# Fitting a helical minibinder to a CoA pyrophosphatase

How does a small protein grip a surface where aromatic rings, aliphatic side chains, charges and polar backbone atoms lie side by side? Covering the greasy groups is generally favorable, but any polar group that loses its water needs a new partner. That is the problem this site on a CoA pyrophosphatase from Bacillota poses for an 81-residue minibinder.

Target sequence: MDLNYIINRVNSRTPKPMDVKYRYAVLVPMIKNNHRWELIYEMRAKTLKRQPGEISFPGGEVEKGETYEEAAIRETIEELNINENNIYVIGELDYFVSYYNSTIHSFLATIDGINVDKVQPNKGEVDHIFTVPVDFFIKNEPKVYYVDLHTSINRDFPYNLIQNGENYNWQKGKHSVYFYRYNDYIIWGYTAKMTKHFIDIIKPLEL

Starting binder: SLEEVVKSATRSQLNFMRFVKKKYKENGGLSADPEEARDYLALIKGMKNKAVKESIEKFLNGEMSSEEFEELLEEIEKKLQ

Computed backbone of the complex, before any changes:
Amino acid sequence: MDLNYIINRVNSRTPKPMDVKYRYAVLVPMIKNNHRWELIYEMRAKTLKRQPGEISFPGGEVEKGETYEEAAIRETIEELNINENNIYVIGELDYFVSYYNSTIHSFLATIDGINVDKVQPNKGEVDHIFTVPVDFFIKNEPKVYYVDLHTSINRDFPYNLIQNGENYNWQKGKHSVYFYRYNDYIIWGYTAKMTKHFIDIIKPLEL
Amino acid sequence: SLEEVVKSATRSQLNFMRFVKKKYKENGGLSADPEEARDYLALIKGMKNKAVKESIEKFLNGEMSSEEFEELLEEIEKKLQ
């Protein structure tokens, strides 16, 4: 194996996360409402099989040949029934790598040229939308709860091939789950975590 | 450069450029509302794509004509298809 060959193979590629099975993208949509910046949220249709009635940002799975940003925009157009020219992406926020072999990329965007009260979302996917002032999240910390993660090992795992065999000290994980309450809405889970991360980026320093 | 704009502009950035052109036609500027105009100016100032940002600024300050800007938008659209 020639060293030049090895170098060229490694340097001709872009690094990517290992073992990612599912790729998701969401839009974090800001709209100016009553002279205040507010975030748009969806309540998922109650007829959906997965996560019915839960609160989320617009988004979904990234399709083949599509960037994360393109997916976030496409899903937002489909779910909110708005026009592509209503959406102006400011930039990508932090992305989340889940223990379910997935990534969630999020994009901050402004929504312009529409009255949020007149948006008619796709009823097959979205029950309704609502907005929350950005200042609410700045002034109100989420409650944080923890879920412990443990390894469950299949019976035919080859313990004879590893140090300490069945006595191997597997690492444990911990997953934080955030909760915001706004009026009668509960924003929690990944949606609350993405909100918190955005708010942490924009909070005034030293406060 | 205009070549860099066509090479690098995203669909979202193209849409924002079209929006800016539309606002200029309607208002002779970014907005008749000073608060809204400040918000749009902040979006332009904050653009990470320097080439797109500069092309918008040239259009707004008269260094690029409306016709030249429209030609640029068409080239970006063609590239993105």

All structures and binding effects here are computed predictions, not experimental findings. Each variant is made from, and compared with, the running best, which at first is the starting binder.

## The contact faces of helices 2 and 3

The binder's Thr10, in a loop, only grazes the target's Glu69. Its Glu35, on helix 3, lies against the target's Lys32, forms a salt bridge with it and hydrogen-bonds to His35. How would affinity compare in a Thr10Arg + Glu35Leu variant?

Result: Predicted affinity is far lower. No reliable bound arrangement emerges. Leucine cannot form glutamate's salt bridge or hydrogen bond, which is a plausible cause, although the effects of the two replacements cannot be separated.

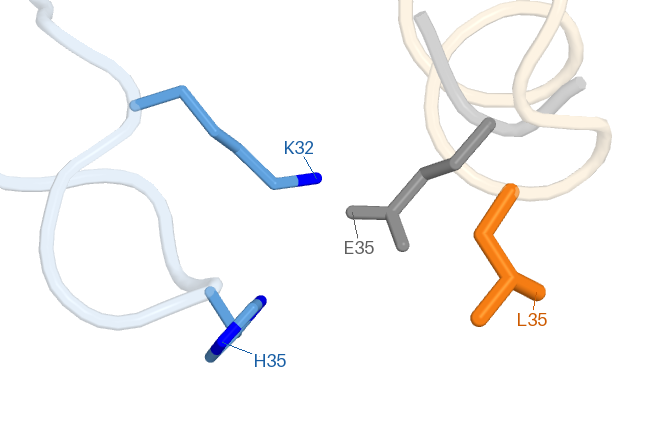
Glu35Leu beside the target's Lys32 and His35, with the old side chain in gray, the new one in orange and target residues in blue. Only one of the repeated predictions is pictured each time, with dashes for its possible hydrogen bonds; the discussion ignores those that don't recur across predictions.

On helix 2, the binder's Phe16 rests against the target's Tyr88. Would you keep a Phe16Tyr variant or drop it?

Result: Either way, predicted binding hardly shifts, so Phe16 stays. Tyrosine makes the same contact with Tyr88, suggesting that the ring does the work and the hydroxyl adds little.

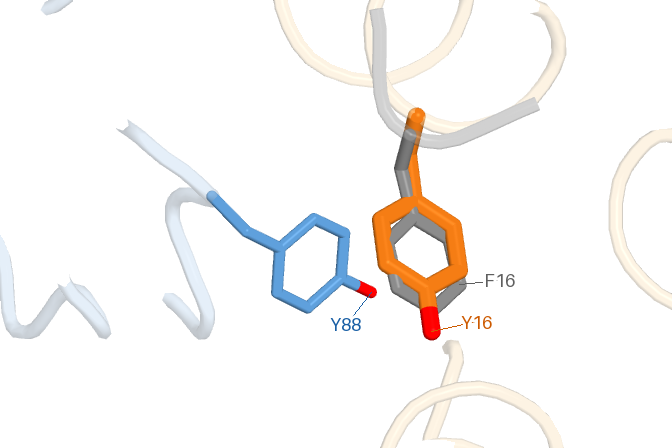
Phe16Tyr next to the target's Tyr88.

While Phe16 meets the target's Tyr88, the binder's Asp39, on helix 3, forms a salt bridge with the target's Lys32 and touches Trp37. Is Phe16Val + Asp39His affinity-enhancing, affinity-reducing or neutral?

Result: Strongly affinity-reducing in the prediction, with no convincing placement of the binder. Valine has less reach than phenylalanine, and histidine lacks aspartate's negative charge. Either loss, or both, could be responsible.

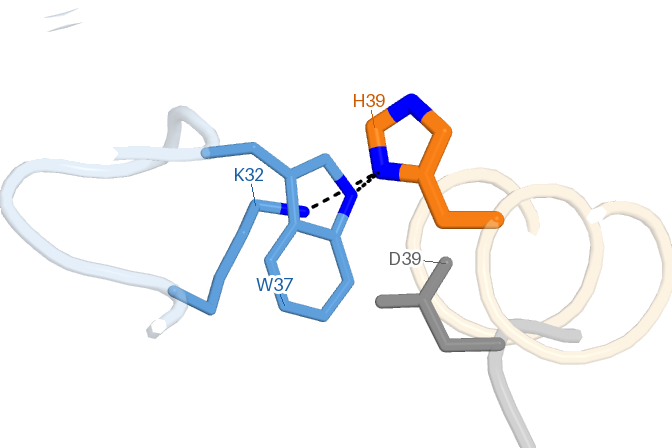
Asp39His with the target's Lys32 and Trp37.

## Around the target's Glu84, Asn85 and Asp112

The binder's Phe19, on helix 2, makes only glancing contact with Asp112 in a target loop. Imagine a variant that differs only by Phe19Arg: how would its affinity compare?

Result: Predicted affinity is higher, and this becomes the running best. Arg19 lies against Asp112, forms a salt bridge with it and hydrogen-bonds to the backbone of the target's Asn85. A long, positively charged hydrogen-bond donor probably suits these polar partners better than a hydrocarbon ring does.

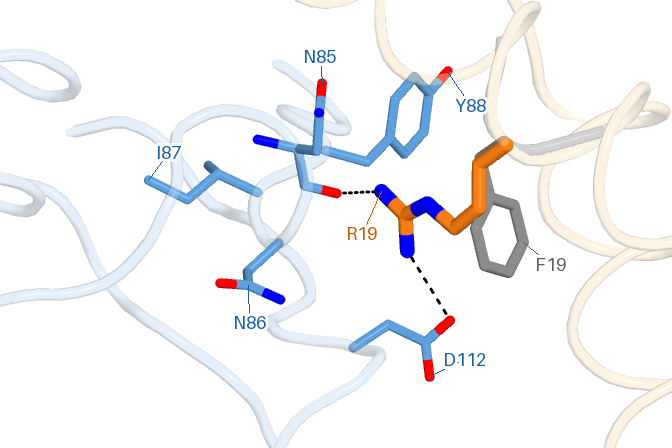
Phe19Arg among target residues including Asn85, Tyr88 and Asp112.

One helical turn away, the binder's Asn15 touches and hydrogen-bonds to the target's Glu84. Would you keep Asn15Arg or drop it?

Result: Drop it; predicted binding suffers. Arg15 forms a salt bridge with Glu84, bonds to its backbone and touches the target's Asn85. Elsewhere, though, the binder's Arg11 and Met47 lose contact with the target's Glu84 and Tyr88, respectively. Accommodating the longer side chain may cost more than the charge pair returns.

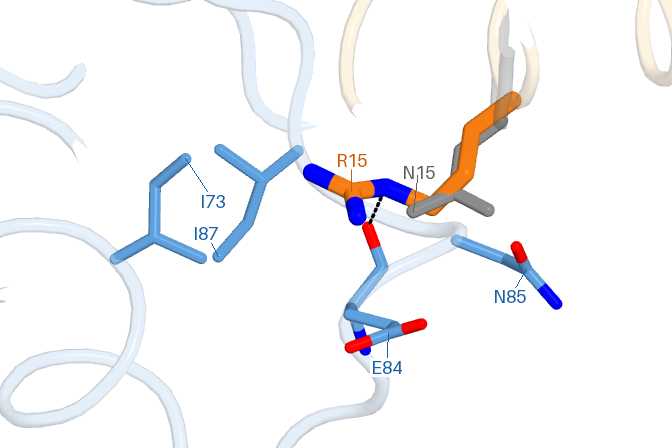
Asn15Arg with the target's Ile73, Glu84, Asn85 and Ile87.

The binder's Asp39 still pairs with the target's Lys32 and leans on Trp37. Does Asp39Tyr enhance affinity, reduce it or leave it alone?

Result: It reduces predicted affinity. Tyr39 touches the target's Trp37, Thr110 and Asp112 and hydrogen-bonds to Thr110, but the salt bridge is gone. The binder's Glu35 also loses its bond to the target's His35, and binder Leu43 leaves target Ile90. The new contacts apparently do not repay these losses.

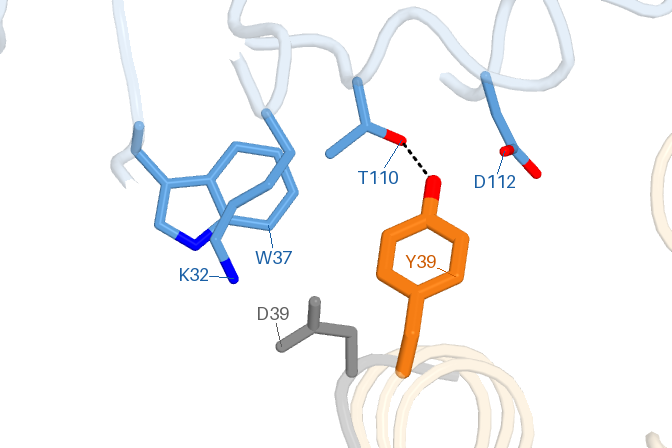
Asp39Tyr amid the target's Lys32, Trp37, Thr110 and Asp112.

## Helix 2 along the target's strand

The binder's Ser12, on helix 2, sits against Val89 in a target strand and hydrogen-bonds to its backbone. Its Arg19 engages the target's Asp112 and Asn85 backbone. What would Ser12Asn + Arg19Gln do to affinity?

Result: Predicted affinity rises, and both replacements enter the running best. Asn12 bonds to the backbones of the target's Ile87 and Val89 while touching Ile73 and Val89. Gln19 keeps the Asn85 bond but gives up Asp112, and the binder's Glu35 regains close contact with the target's Lys32. An amide can donate and accept hydrogen bonds at once, which may make Asn12 a good match for strand backbone, but neither replacement can be credited alone.

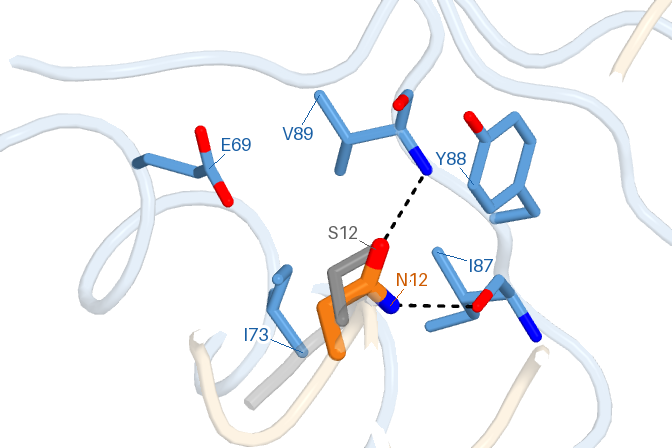
Ser12Asn near target residues including Ile73, Ile87 and Val89.

In this new setting, the binder's Asn15 simply rests against the target's Glu84. Would you keep or drop Asn15Arg here?

Result: Either way, computed binding is about the same, and Asn15 stays. Arg15 again makes a salt bridge and a backbone hydrogen bond with Glu84. Meanwhile, the binder's Asn12 picks up the target's Tyr88 but loses Ile73 and the Ile87 bond. In both settings, arginine seems to gain its contacts at its neighbors' expense.

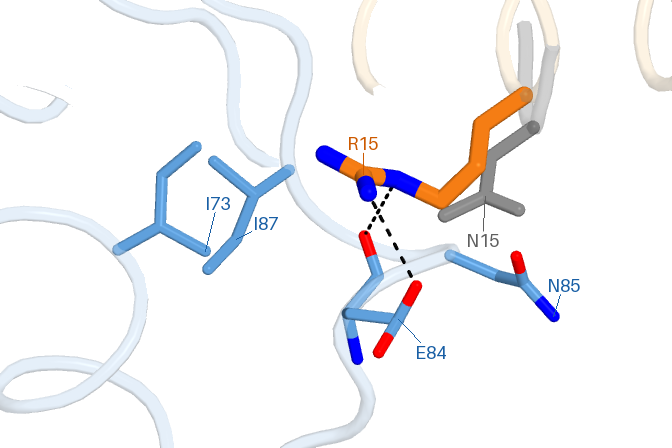
Asn15Arg alongside the target's Glu84, with Ile73, Asn85 and Ile87.

The binder's Arg11, also on helix 2, only brushes the target's Glu84. Would you class Arg11Phe as enhancing, reducing or neutral?

Result: Sharply affinity-reducing, as modelled. Phe11 finds no stable partner. The binder's Asn12 loses its hold on the target's Ile73 and Ile87, and its Glu35 sits less closely against the target's Lys32. The contacts do not explain so large a drop, since the previous variant tolerates similar losses at Asn12.

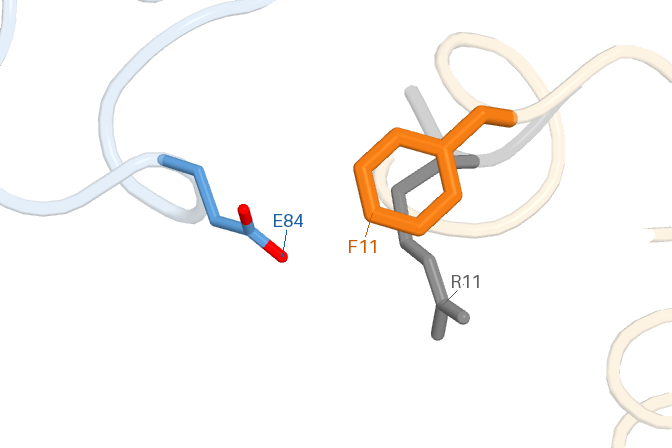
Arg11Phe and the target's Glu84.

The binder's Asn12 bridges the backbones of the target's Ile87 and Val89, while its Glu35 holds the target's Lys32 and His35. How would a variant carrying Asn12Leu + Glu35Leu compare?

Result: Its predicted affinity is much lower, and the binder has no well-defined position. Leucine is close to asparagine in size, but its side chain can form hydrogen bonds at neither site. Both variants containing Glu35Leu fare badly, though neither isolates that replacement.

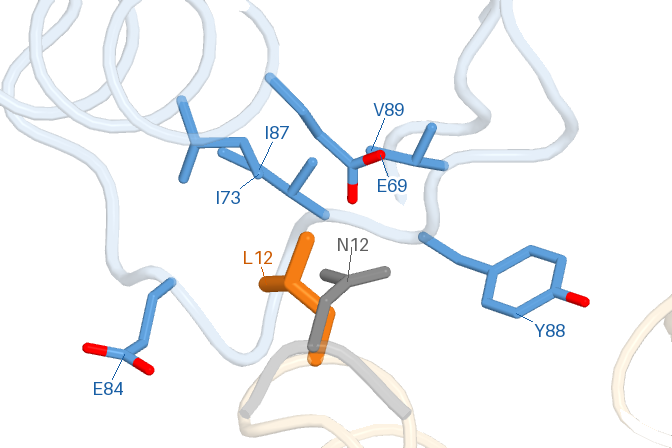
Asn12Leu with target residues including Ile73, Ile87 and Val89.

## Around the target's Tyr88 and Trp37

The binder's Phe16 and, from helix 3, its Leu43 both press against the target's Tyr88, and Leu43 also reaches the target's Ile90. Would you keep Phe16Ala + Leu43Glu or drop it?

Result: Drop it; predicted binding suffers badly, and no trustworthy complex appears. Alanine removes a ring, while glutamate brings a charge to a largely nonpolar patch. Together they probably dismantle a hydrophobic cluster, though the share of each is unknown.

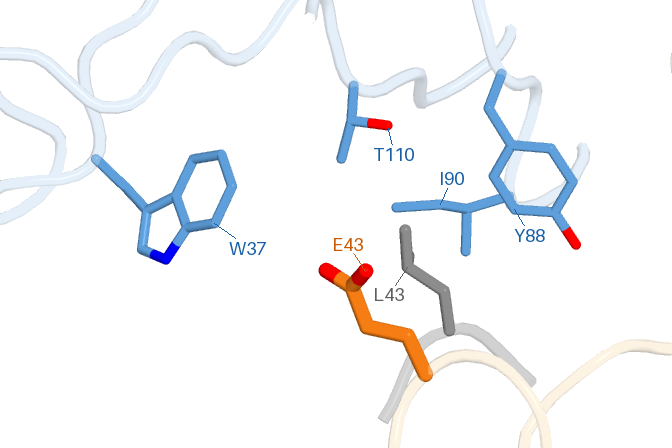
Leu43Glu, overlaid on the earlier design's pose, with the target's Trp37, Tyr88, Ile90 and Thr110.

The binder's Gln19 hydrogen-bonds to the backbone of the target's Asn85. Is Gln19Tyr affinity-enhancing, affinity-reducing or neutral?

Result: It is predicted to be affinity-reducing. Tyr19 bonds to the target's Asp112 instead. Arginine and glutamine both reach the Asn85 backbone, whereas phenylalanine and tyrosine do not, so that bond may be what this position rewards.

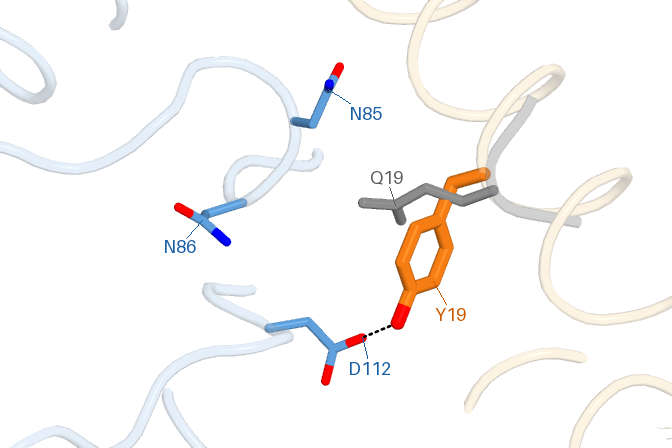
Gln19Tyr beside the target's Asn85, Asn86 and Asp112.

The binder's Asp39 combines a salt bridge to the target's Lys32 with a contact to Trp37. Imagine changing only Asp39Ile: where would affinity go?

Result: Far lower, by prediction. Ile39 still touches Trp37 but cannot pair with Lys32, and the binder's Glu35 loses its close fit with Lys32 and its bond to the target's His35. Taken with Asp39Tyr, this suggests that negative charge matters more here than nonpolar surface.

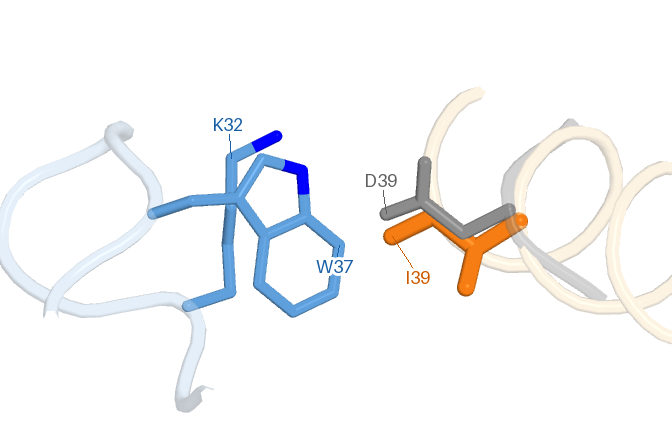
Asp39Ile with the target's Lys32 and Trp37.

The binder's Leu43 nestles against the target's Tyr88 and Ile90. Is Leu43Phe a variant to keep or to drop?

Result: Drop it; modelled binding is much weaker, and the binder cannot be placed with confidence. Both side chains are hydrophobic, so shape is the likely problem: a larger, rigid ring may not fit where leucine does.

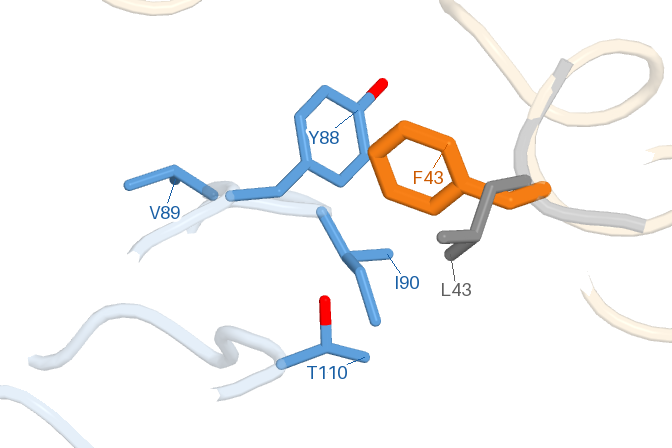
Leu43Phe, overlaid on the earlier design's pose, with the target's Tyr88, Val89, Ile90 and Thr110.

## The target's strand and its Asp112 loop

The binder's Asn12 touches the target's Ile73 and Val89 and bonds to the backbone at Ile87 and Val89. How would you classify Asn12Pro: enhancing, reducing or neutral?

Result: It greatly reduces predicted affinity. Pro12 retains only the Ile73 contact, and the binder's Asp39 parts from the target's Trp37. Proline's side chain cannot hydrogen-bond to the strand, and its ring may also distort this part of helix 2.

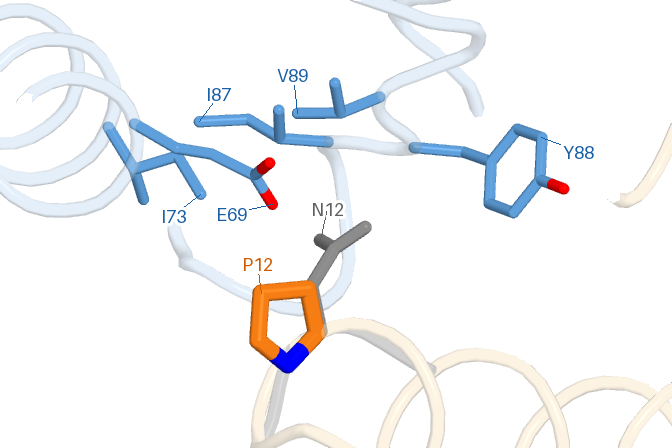
Asn12Pro near target residues including Ile73, Ile87 and Val89.

On helix 3, the binder's Tyr40 hydrogen-bonds to the target's Asp112. How would affinity compare with Tyr40Lys as the only replacement?

Result: Predicted affinity is higher, making this the running best. Lys40 forms a salt bridge with Asp112. Its positive charge may also ease repulsion between that aspartate and the binder's nearby Glu36.

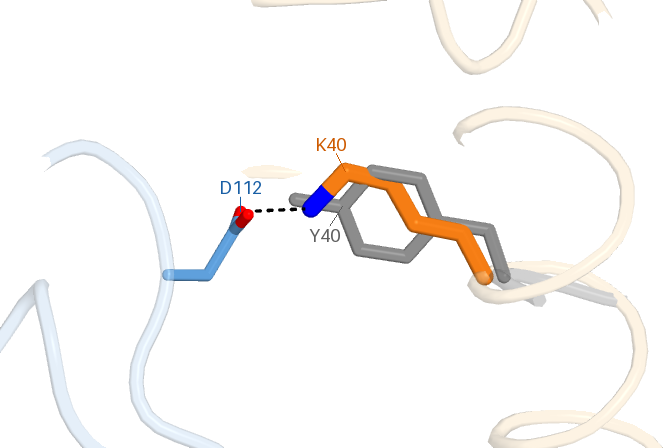
Tyr40Lys facing the target's Asp112.

The binder's Phe16 still lies against the target's Tyr88. Would you keep Phe16Leu or drop it?

Result: Drop it; binding is expected to weaken. Leu16 still touches Tyr88, but its neighbors rearrange. Binder Asn12 trades the target's Ile73 and Ile87 for Tyr88, binder Gln19 leans on target Asp112 instead of Asn85, and binder Asn15 gains a bond to the target's Glu84 backbone. Since tyrosine is tolerated here, an aromatic ring may simply fit against Tyr88 better.

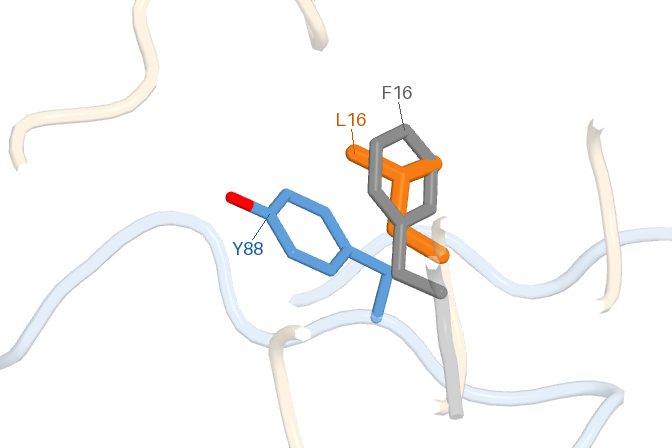
Phe16Leu next to the target's Tyr88.

## The whole interface

The best design overall carries Ser12Asn + Phe19Gln + Tyr40Lys relative to the starting binder. It is predicted to bind far better, with a confidently modelled interface.

Final binder: SLEEVVKSATRNQLNFMRQVKKKYKENGGLSADPEEARDKLALIKGMKNKAVKESIEKFLNGEMSSEEFEELLEEIEKKLQ

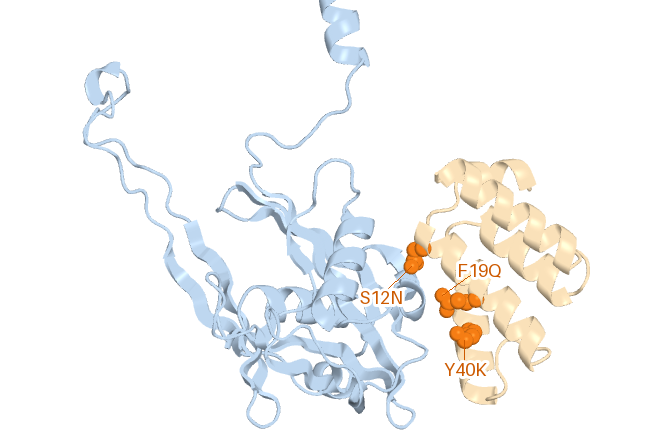
The final complex, with the target in pale blue, the binder in pale orange and side chains that differ from the start as orange spheres.

What does this target want? On binder helix 2, the predictions favor side chains that hydrogen-bond to target backbone: asparagine at 12 for Ile87 and Val89, and a flexible polar residue such as glutamine or arginine at 19 for Asn85. Around the target's Tyr88 and Ile90, they favor an aromatic ring at binder position 16 and leucine at 43. On helix 3, they favor complementary charges: aspartate at 39 and probably glutamate at 35 for the target's Lys32, and lysine at 40 for its Asp112.

The predictions argue against giving up the acid at binder position 39, and against proline at 12, phenylalanine at 11 or 43, and aromatic rings at 19. Arginine at 15 brings no predicted benefit despite its salt bridge, so weigh any new contact against the ones it displaces.